Scientist: How does an antibody grip a site that mixes greasy helix side chains with loops full of charges and exposed backbone? The target is the EKC/KEOPS complex subunit CGI121 from Geotrichum candidum.

Its sequence: MSTSKHIITTLPQFPDRRVLIALFENVQNAAEIKQRVLQPASDADVLNYAFISATTVYSIEHILAAVYRAFIDSSDGQARTKNVHSDIIFSLSPNNNIMDGLRRFGIADDSHTLLVVRVLTPEDDTTTIEAELAAVVRGDETEVSDAAITRACVPEVLRKNYKLSATFDLADRRATNTALVGALSLRGL

The starting antibody Fv, numbered sequentially along each chain: VH: EVQLVESGGGLVQPGGSLRLSCAASGFTFSKHDMNWVRQAPGKGLEWVSYISKSGSDIYYADSVKGRFTISRDNAKNSLYLQMNSLRAEDTAVYYCARAVWTYFSGGLLDHWGQGTLVTVSS VL: DIQLTQSPSSLSASVGDRVTITCQASQDIIFFLNWYQQKPGKAPKLLIYDATRLHTGVPSRFSGSGSGTDFTFTISSLQPEDIATYYCQQNYRLERLTFGGGTKVEIK

This is the structural model for those sequences.
Amino acid sequence: MSTSKHIITTLPQFPDRRVLIALFENVQNAAEIKQRVLQPASDADVLNYAFISATTVYSIEHILAAVYRAFIDSSDGQARTKNVHSDIIFSLSPNNNIMDGLRRFGIADDSHTLLVVRVLTPEDDTTTIEAELAAVVRGDETEVSDAAITRACVPEVLRKNYKLSATFDLADRRATNTALVGALSLRGL
Amino acid sequence: EVQLVESGGGLVQPGGSLRLSCAASGFTFSKHDMNWVRQAPGKGLEWVSYISKSGSDIYYADSVKGRFTISRDNAKNSLYLQMNSLRAEDTAVYYCARAVWTYFSGGLLDHWGQGTLVTVSS
Amino acid sequence: DIQLTQSPSSLSASVGDRVTITCQASQDIIFFLNWYQQKPGKAPKLLIYDATRLHTGVPSRFSGSGSGTDFTFTISSLQPEDIATYYCQQNYRLERLTFGGGTKVEIK
Repeated sequence: MSTSKHIITTLPQFPDRRVLIALFENVQNAAEIKQRVLQPASDADVLNYAFISATTVYSIEHILAAVYRAFIDSSDGQARTKNVHSDIIFSLSPNNNIMDGLRRFGIADDSHTLLVVRVLTPEDDTTTIEAELAAVVRGDETEVSDAAITRACVPEVLRKNYKLSATFDLADRRATNTALVGALSLRGL
Repeated sequence: EVQLVESGGGLVQPGGSLRLSCAASGFTFSKHDMNWVRQAPGKGLEWVSYISKSGSDIYYADSVKGRFTISRDNAKNSLYLQMNSLRAEDTAVYYCARAVWTYFSGGLLDHWGQGTLVTVSS
Repeated sequence: DIQLTQSPSSLSASVGDRVTITCQASQDIIFFLNWYQQKPGKAPKLLIYDATRLHTGVPSRFSGSGSGTDFTFTISSLQPEDIATYYCQQNYRLERLTFGGGTKVEIK
């Protein structure tokens, strides 16, 4: 018996677009997952999730801000790719270099913690999605919470990716979330 | 093994019509977007037309729009190109090409047929 | 339409030489550029997708690089079987795919 530990949420501005978020620890097969994600396939057979290096994400608010940016960019005709999940990964980036953003925030060959995001369609069956993730990810699914996400986040990675000073107090959650959300929101302005 | 086999090419006079067929095997045809690409003798590749997996989205190159009609029959694993009002500049080898998706986009032509020659000459 | 300009249109090189072909897009296409090989009398064959990724079964002497508008295709050590015409192709606009003019590669 599997007990679901993921969350499903919506953004107020997009109430019809449900977003599933899952967190995996002790991941053993990141290189294999990355290979499968990047392998060309039919539309229906693509492994269509945002697999994100959890070391790069500070909080639920942080990842939801990236989801929001991807949704807004899509609705404004400004999406960078034809897949919302790769756009979510890119939307974590504070700069416009899309390949750099995907490399820094997306799954790496040596990732041991993964944050997985799926934008649900009305046709999606969450039980089927849970089963697929359990089959694909060799690791331990954990409950999604700010505490779990922040524990997986690596402060040095965060400072580098967002160019935060060595004296920036990452323990100040409100200031940190404001800085991160501000950086990805102001990209391209 | 993925196979795409074009047929229906031949010699036709200007203003005439031909119908090309492409028989697919070795994969689930109904899951894939399909394309026609042509190559005039001694020239480069020119995209001609696209049809989505369900047939709901269809696009044409400006040079053939209004004269060519792409269609598919997923029950018969077949792609078609109806070519009307043919011109000398339509003389080419016509390739059927399967499209796949990368994680980022579609329209990657990973398998091509052998091509069928259409000659438009008076 | 997105225009793709390949350079050179043809080249002649010796076996073992490094061969470089460029493709310039008329607008920013990010990394949505693919490379195809067409041997004489044959259908095109996919080599490289998403600017840099090798298709299954393609020898490692082939590589691609670049992003935005400027892309490069490289054969690190030309082999006799690499005699072909090489085409770049963009899939940035799925409703209007386009190809470069091709680069014919010959052995001198």

Colleague: It has to pair nonpolar surfaces while giving polar groups partners. Every structure and binding effect here is computed, and none is measured. Each step is compared with the incumbent, the best design so far.

Scientist: Take heavy His32Ser with light Arg53Ser. The histidine, in CDR-H1, rests on target Ser42, and the arginine, in CDR-L2, on target Leu38. Is predicted binding gained or reduced?

Colleague: Gained, so this becomes the incumbent. Heavy Ser32 only grazes Ser42, and light Ser53 has no lasting contact. In CDR-H3, however, Phe104 trades target Leu38 for Ile98 and Met99, and Tyr103 adds a backbone hydrogen bond to target Ser86. Trimming the rim may let that loop settle.

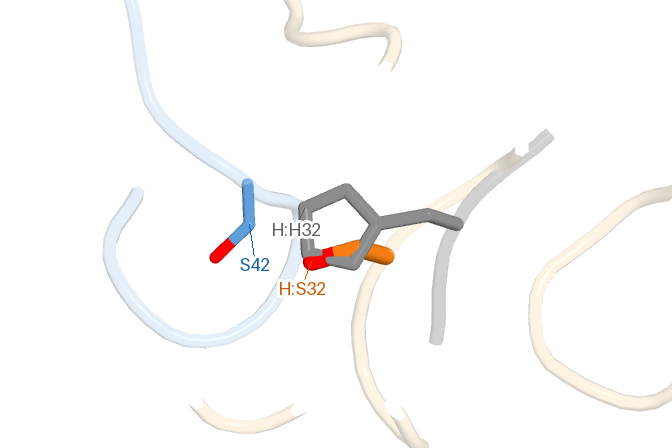
Heavy His32Ser beside target Ser42, with the old side chain gray, the new one orange and target residues blue. Only one of the repeated predictions is pictured each time, with dashes for its possible hydrogen bonds; the discussion ignores those that don't recur across predictions.

Scientist: Next, heavy Trp101Ser and Phe104Leu. Trp101 touches target Lys82 and bonds backbone to backbone with Ala41. Phe104 lies against target Thr81, Ser86, Ile98, Met99 and Leu102. Tell me plainly whether the pair helps or harms.

Colleague: It harms predicted binding. Both positions keep their backbone bonds, but Ser101 loses the Lys82 contact and Leu104 loses Ser86 and Ile98. Shrinking both rings probably sacrifices too much packing.

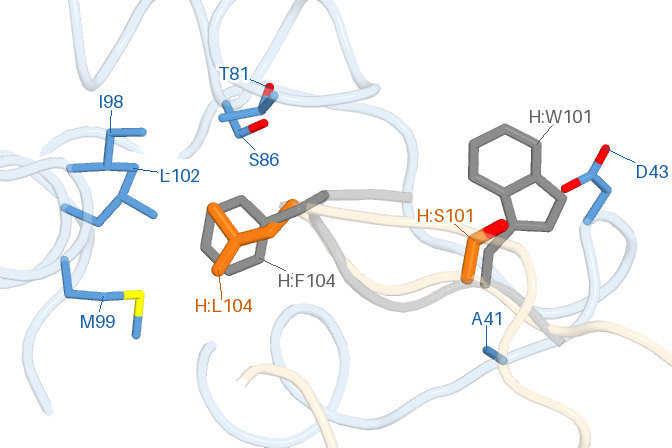
Heavy Phe104Leu and Trp101Ser, with target Ala41, Asp43, Thr81 and Leu102.

Scientist: Light framework Tyr49 sits against target Pro40, and Tyr92 in CDR-L3 makes a backbone hydrogen bond to target Lys82. If the incumbent acquires Tyr49Trp and Tyr92Ser, which way would binding move?

Colleague: Downward, by the prediction. Both contacts survive, so they don't explain the decline.

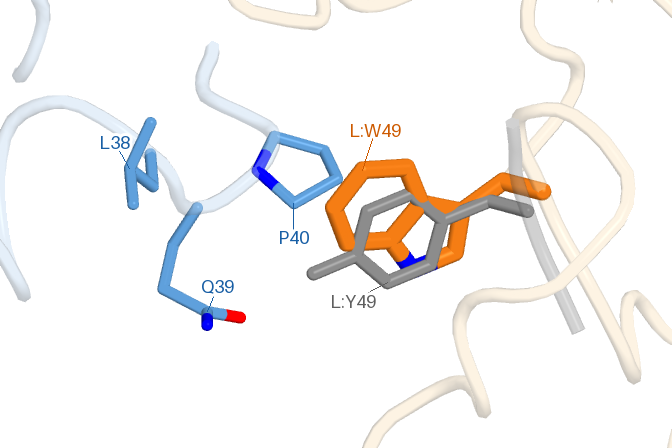
Light Tyr49Trp near target Leu38, Gln39 and Pro40.

Scientist: Is a variant with heavy Phe104Ser and light Tyr92Trp predicted to bind more strongly? These change the ring among the target's nonpolar residues and the tyrosine bonded to its Lys82.

Colleague: No, it appears far weaker, with no reliable bound arrangement. A small polar serine may leave that greasy patch uncovered, though the bulky tryptophan could also be responsible.

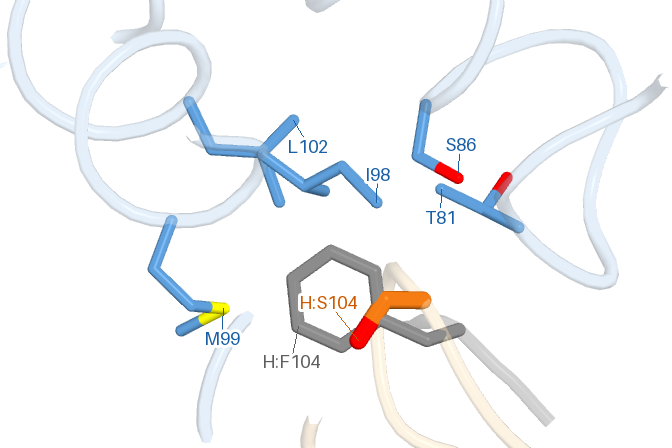
Heavy Phe104Ser, with target Thr81, Ser86, Ile98, Met99 and Leu102.

Scientist: With light Tyr49Phe and Tyr92Asn, again at the contacts with target Pro40 and Lys82, is binding gained or reduced?

Colleague: Neither; predicted binding is about the same, and the incumbent stays. Phe49 still meets the proline, and Asn92 keeps the backbone bond. That suggests neither tyrosine's hydroxyl is essential.

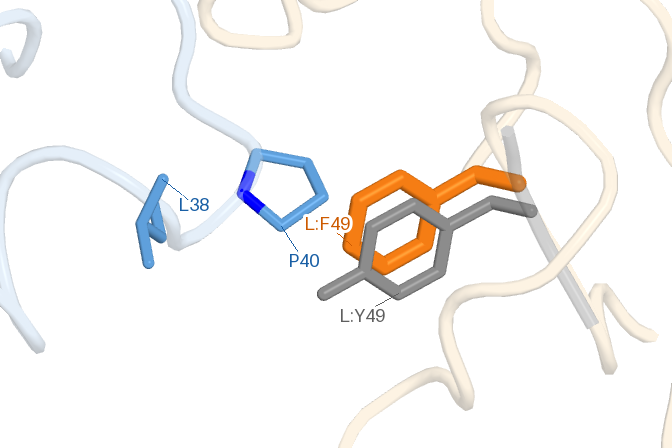
Light Tyr49Phe beside target Leu38 and Pro40.

Scientist: Light Phe32, in CDR-L1, touches target Thr81, while light Tyr49 covers Pro40. Do Phe32Val and Tyr49Ile help or harm?

Colleague: They harm predicted binding badly, and the complex cannot be placed with confidence. Branched side chains may be poor replacements for flat rings here, though either substitution could be at fault.

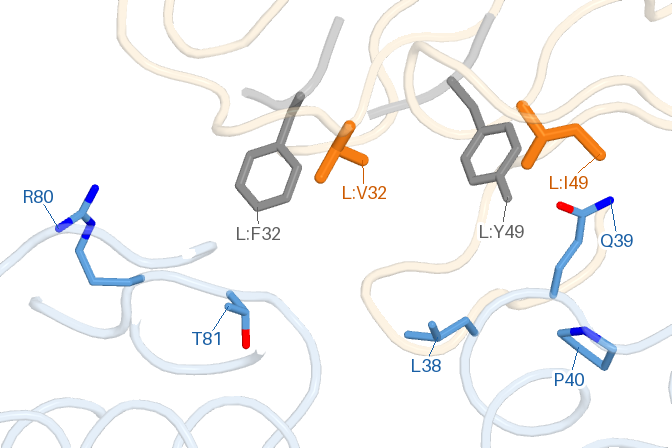
Light Tyr49Ile and Phe32Val, with target Pro40, Arg80 and Thr81.

Scientist: Suppose the incumbent takes heavy Ser105Gly and light Phe31Leu. The serine touches target Lys82, and the phenylalanine meets Ile98 and Met99. Where would binding go?

Colleague: Upward, the prediction says, and both carry forward. Leu31 keeps both nonpolar partners, while Gly105 hardly reaches Lys82. Light Phe32 picks up that lysine, heavy Trp101 shifts from it to target Asp43, and heavy Thr102 meets Pro40. Glycine may give the loop room to adjust, but leucine may simply fit better.

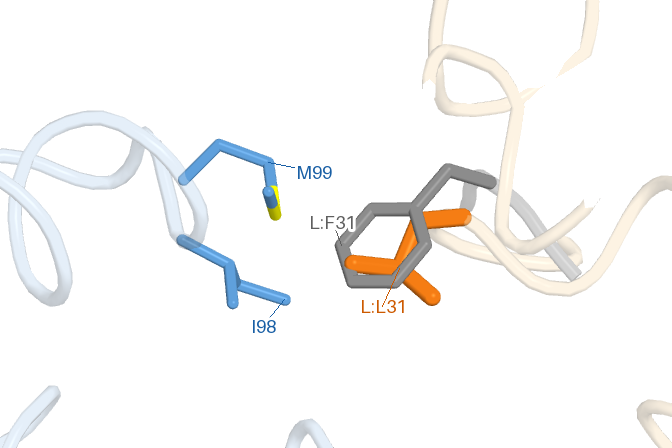
Light Phe31Leu against target Ile98 and Met99.

Scientist: Heavy Lys53, in CDR-H2, forms a salt bridge with target Asp43, and light Phe32 now lies on Thr81 and Lys82. Is the heavy Lys53Asn, light Phe32Glu variant predicted to bind more strongly?

Colleague: No, it appears much weaker, with no dependable docking. Asparagine cannot make a salt bridge, and glutamate puts a charge where a ring packed. Either could be costly.

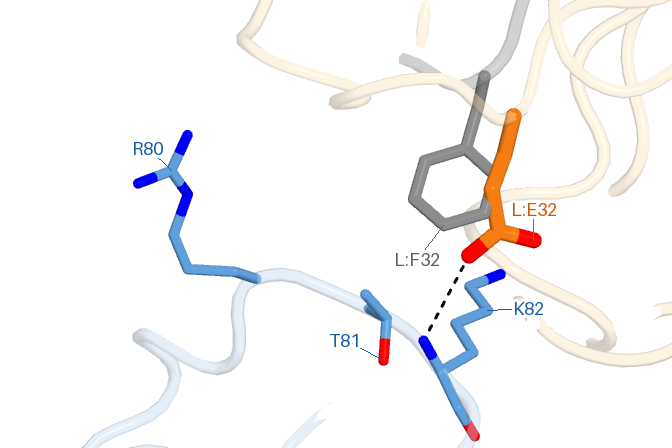
Light Phe32Glu near target Arg80, Thr81 and Lys82.

Scientist: Now heavy Val100Leu with Phe104Leu. The valine touches target Pro40 and Ala41, and the phenylalanine still spans Thr81 and the helices. Is binding gained or reduced?

Colleague: Reduced, in the prediction. Leu100 additionally reaches target Ser42, but Leu104 packs only against Thr81, and heavy Tyr103 loses target Leu38. The extra reach apparently doesn't repay the lost packing.

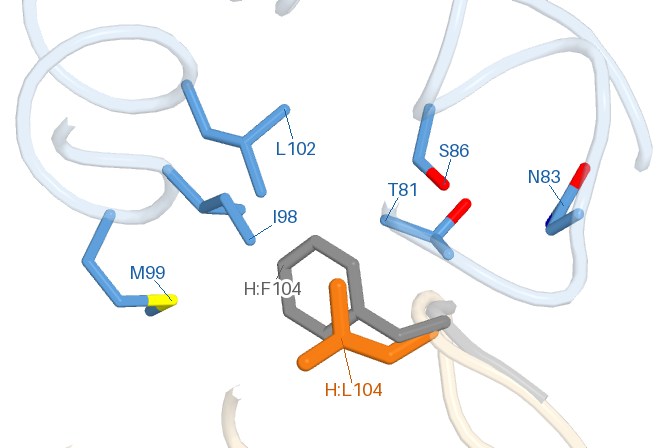
Heavy Phe104Leu, with target Thr81, Asn83, Ile98 and Leu102.

Scientist: Heavy Ser32 skims target Ser42, and light Thr52 skims target Met99. Tell me plainly whether heavy Ser32Arg with light Thr52Ser helps or harms.

Colleague: It does substantial harm to predicted binding. Arg32 hydrogen-bonds to the Ser42 backbone, but Ser52 loses touch, heavy Lys31 leaves target Ala44, and the salt bridge from heavy Lys53 to Asp43 disappears. The arginine may be displacing more valuable interactions.

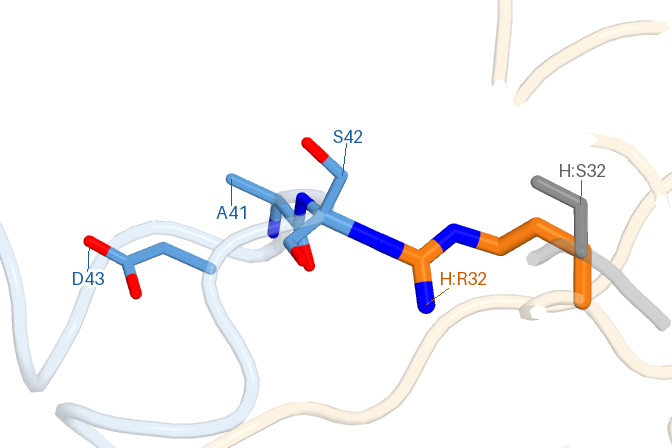
Heavy Ser32Arg beside target Ala41, Ser42 and Asp43.

Scientist: What if the incumbent acquires heavy Trp101Lys and Phe104Leu? The tryptophan now rests on target Asp43, and the phenylalanine on Thr81 and the helices.

Colleague: Predicted binding moves upward, giving a new incumbent. Lys101 keeps the backbone bond to Ala41 and forms a salt bridge with Asp43. Heavy Lys31 also engages Asp43, and heavy Thr28 reaches Ala44. Leu104 gives up the helix contacts but adds a backbone bond to target Asn83. Since Phe104Leu also appears in two weaker designs, I suspect the charge pairing, though nothing isolates it.

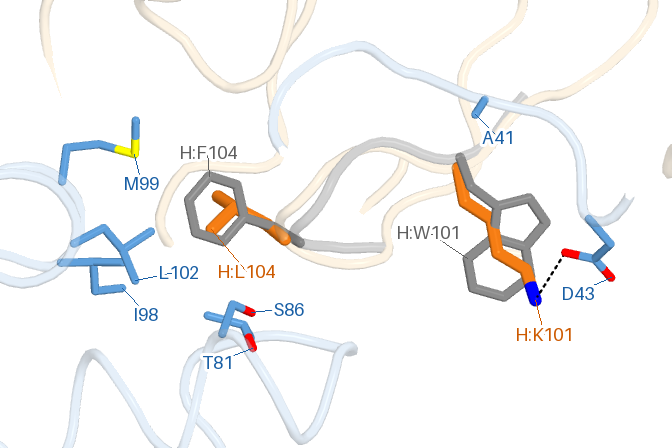
Heavy Phe104Leu and Trp101Lys, with target Ala41, Asp43, Thr81 and Leu102.

Scientist: Is a variant with heavy Lys101Trp and light Ser53Arg predicted to bind more strongly? The lysine pairs with target Asp43, and the serine just brushes Met99.

Colleague: No, it appears weaker. Arg53 settles against Met99 and Trp101 keeps the Ala41 bond, but the salt bridge is gone, which plausibly outweighs the added contact.

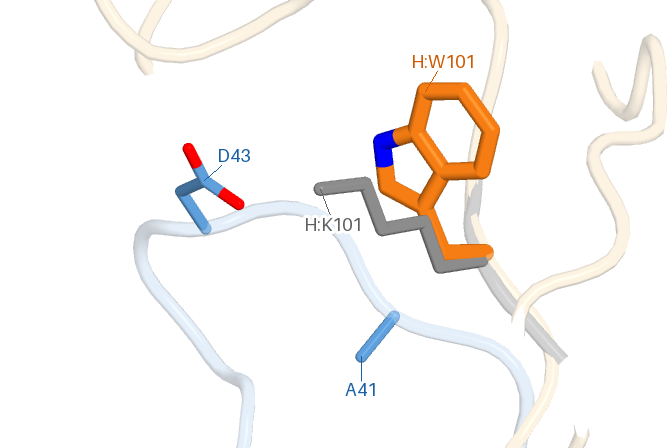
Heavy Lys101Trp near target Ala41 and Asp43.

Scientist: Light Leu31 touches target Ile98 and Met99, and light Phe32 touches Thr81 and Lys82. Is binding gained or reduced with Leu31Met and Phe32Ser?

Colleague: Sharply reduced, as modelled. Met31 retains only Met99, Ser32 holds nothing consistently, and heavy Tyr103 loses its bond to target Asn83. Every replacement of light Phe32 so far accompanies a large decline, suggesting the ring matters, although it never changes alone.

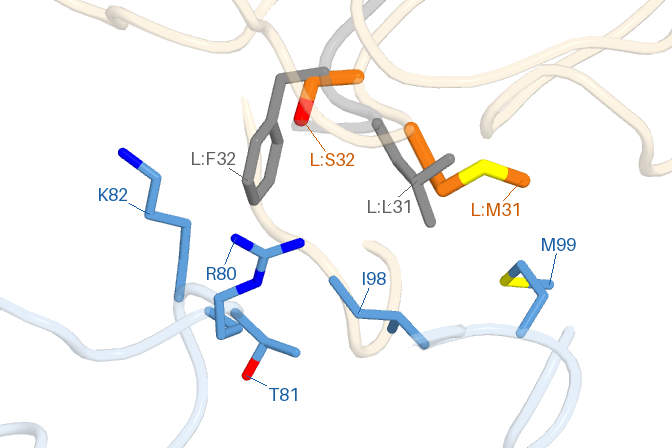
Light Leu31Met and Phe32Ser, with target Thr81, Lys82, Ile98 and Met99.

Scientist: Do heavy Thr102Trp and light Leu31Gly help or harm? The threonine sits on target Pro40, and the leucine on Ile98 and Met99.

Colleague: They harm predicted binding greatly, leaving no trustworthy placement. Tryptophan may crowd the middle of the interface, while glycine strips away a nonpolar contact.

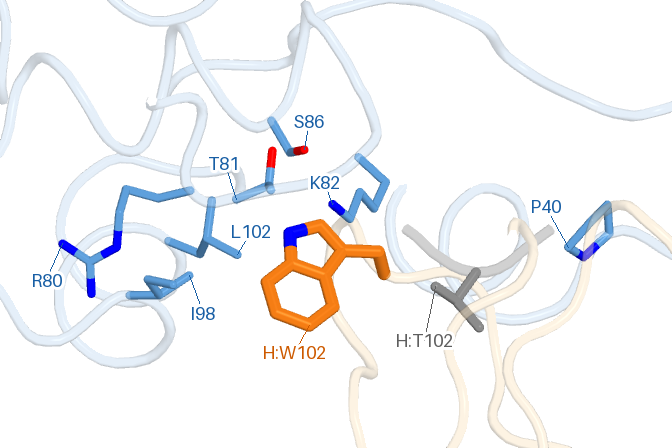
Heavy Thr102Trp, with target Pro40, Thr81, Lys82 and Ser86.

Scientist: Imagine the incumbent with heavy Ser32His and Lys101Trp, changing the faint contact with target Ser42 and the salt bridge to Asp43. Which way would binding move?

Colleague: Downward, the prediction suggests. His32 rests on Ser42, and Trp101 touches Asp43 without pairing charges. Heavy Lys31 swaps Asp43 for a salt bridge with target Asp45, and heavy Thr28 loses Ala44. Both returns to tryptophan fare worse, consistent with Asp43 preferring lysine.

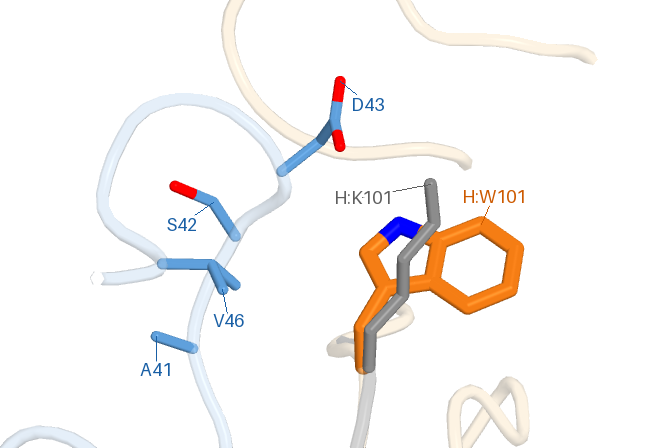
Heavy Lys101Trp, with target Ala41, Ser42, Asp43 and Val46.

Scientist: Which design is best overall?

Colleague: The one with heavy His32Ser, Trp101Lys, Phe104Leu and Ser105Gly, plus light Phe31Leu and Arg53Ser. It is predicted to bind far better than the start, with a confidently modelled interface.

Its sequence: VH: EVQLVESGGGLVQPGGSLRLSCAASGFTFSKSDMNWVRQAPGKGLEWVSYISKSGSDIYYADSVKGRFTISRDNAKNSLYLQMNSLRAEDTAVYYCARAVKTYLGGGLLDHWGQGTLVTVSS VL: DIQLTQSPSSLSASVGDRVTITCQASQDIILFLNWYQQKPGKAPKLLIYDATSLHTGVPSRFSGSGSGTDFTFTISSLQPEDIATYYCQQNYRLERLTFGGGTKVEIK

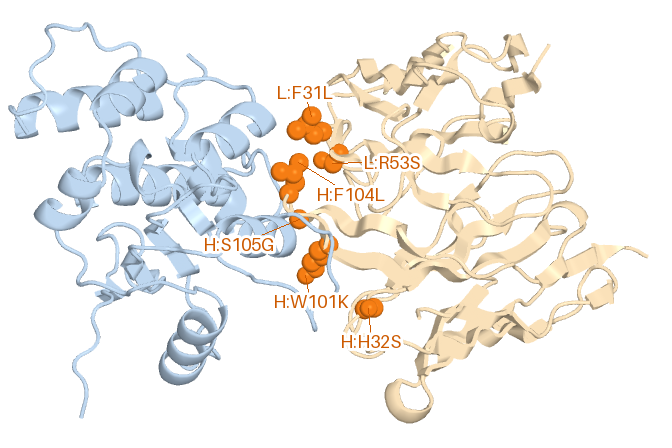
The whole final complex, target pale blue and binder pale orange, with side chains that differ from the start as orange spheres.

Scientist: So what does this target want from a binder?

Colleague: The predictions favor lysines at heavy 53 and 101, both paired with target Asp43, and a CDR-H3 backbone bonded to target Ala41, Lys82 and Asn83. Heavy Tyr103, never varied, lies against target Val37, Leu38, Ser86 and Ile89. Heavy 104 suits a sizable nonpolar residue, with leucine favored only alongside Lys101. On the light chain, they favor leucine at 31 against target Ile98 and Met99, phenylalanine at 32 over Thr81 and Lys82, and tyrosine or phenylalanine at 49 on Pro40.

Small residues suit heavy 32 and 105 and light 53. The predictions discourage stripping the light-chain rings, putting serine at heavy 104, adding bulk at heavy 32 or 102, and giving up either salt bridge. Because the substitutions all come in pairs, each single-position preference remains an inference.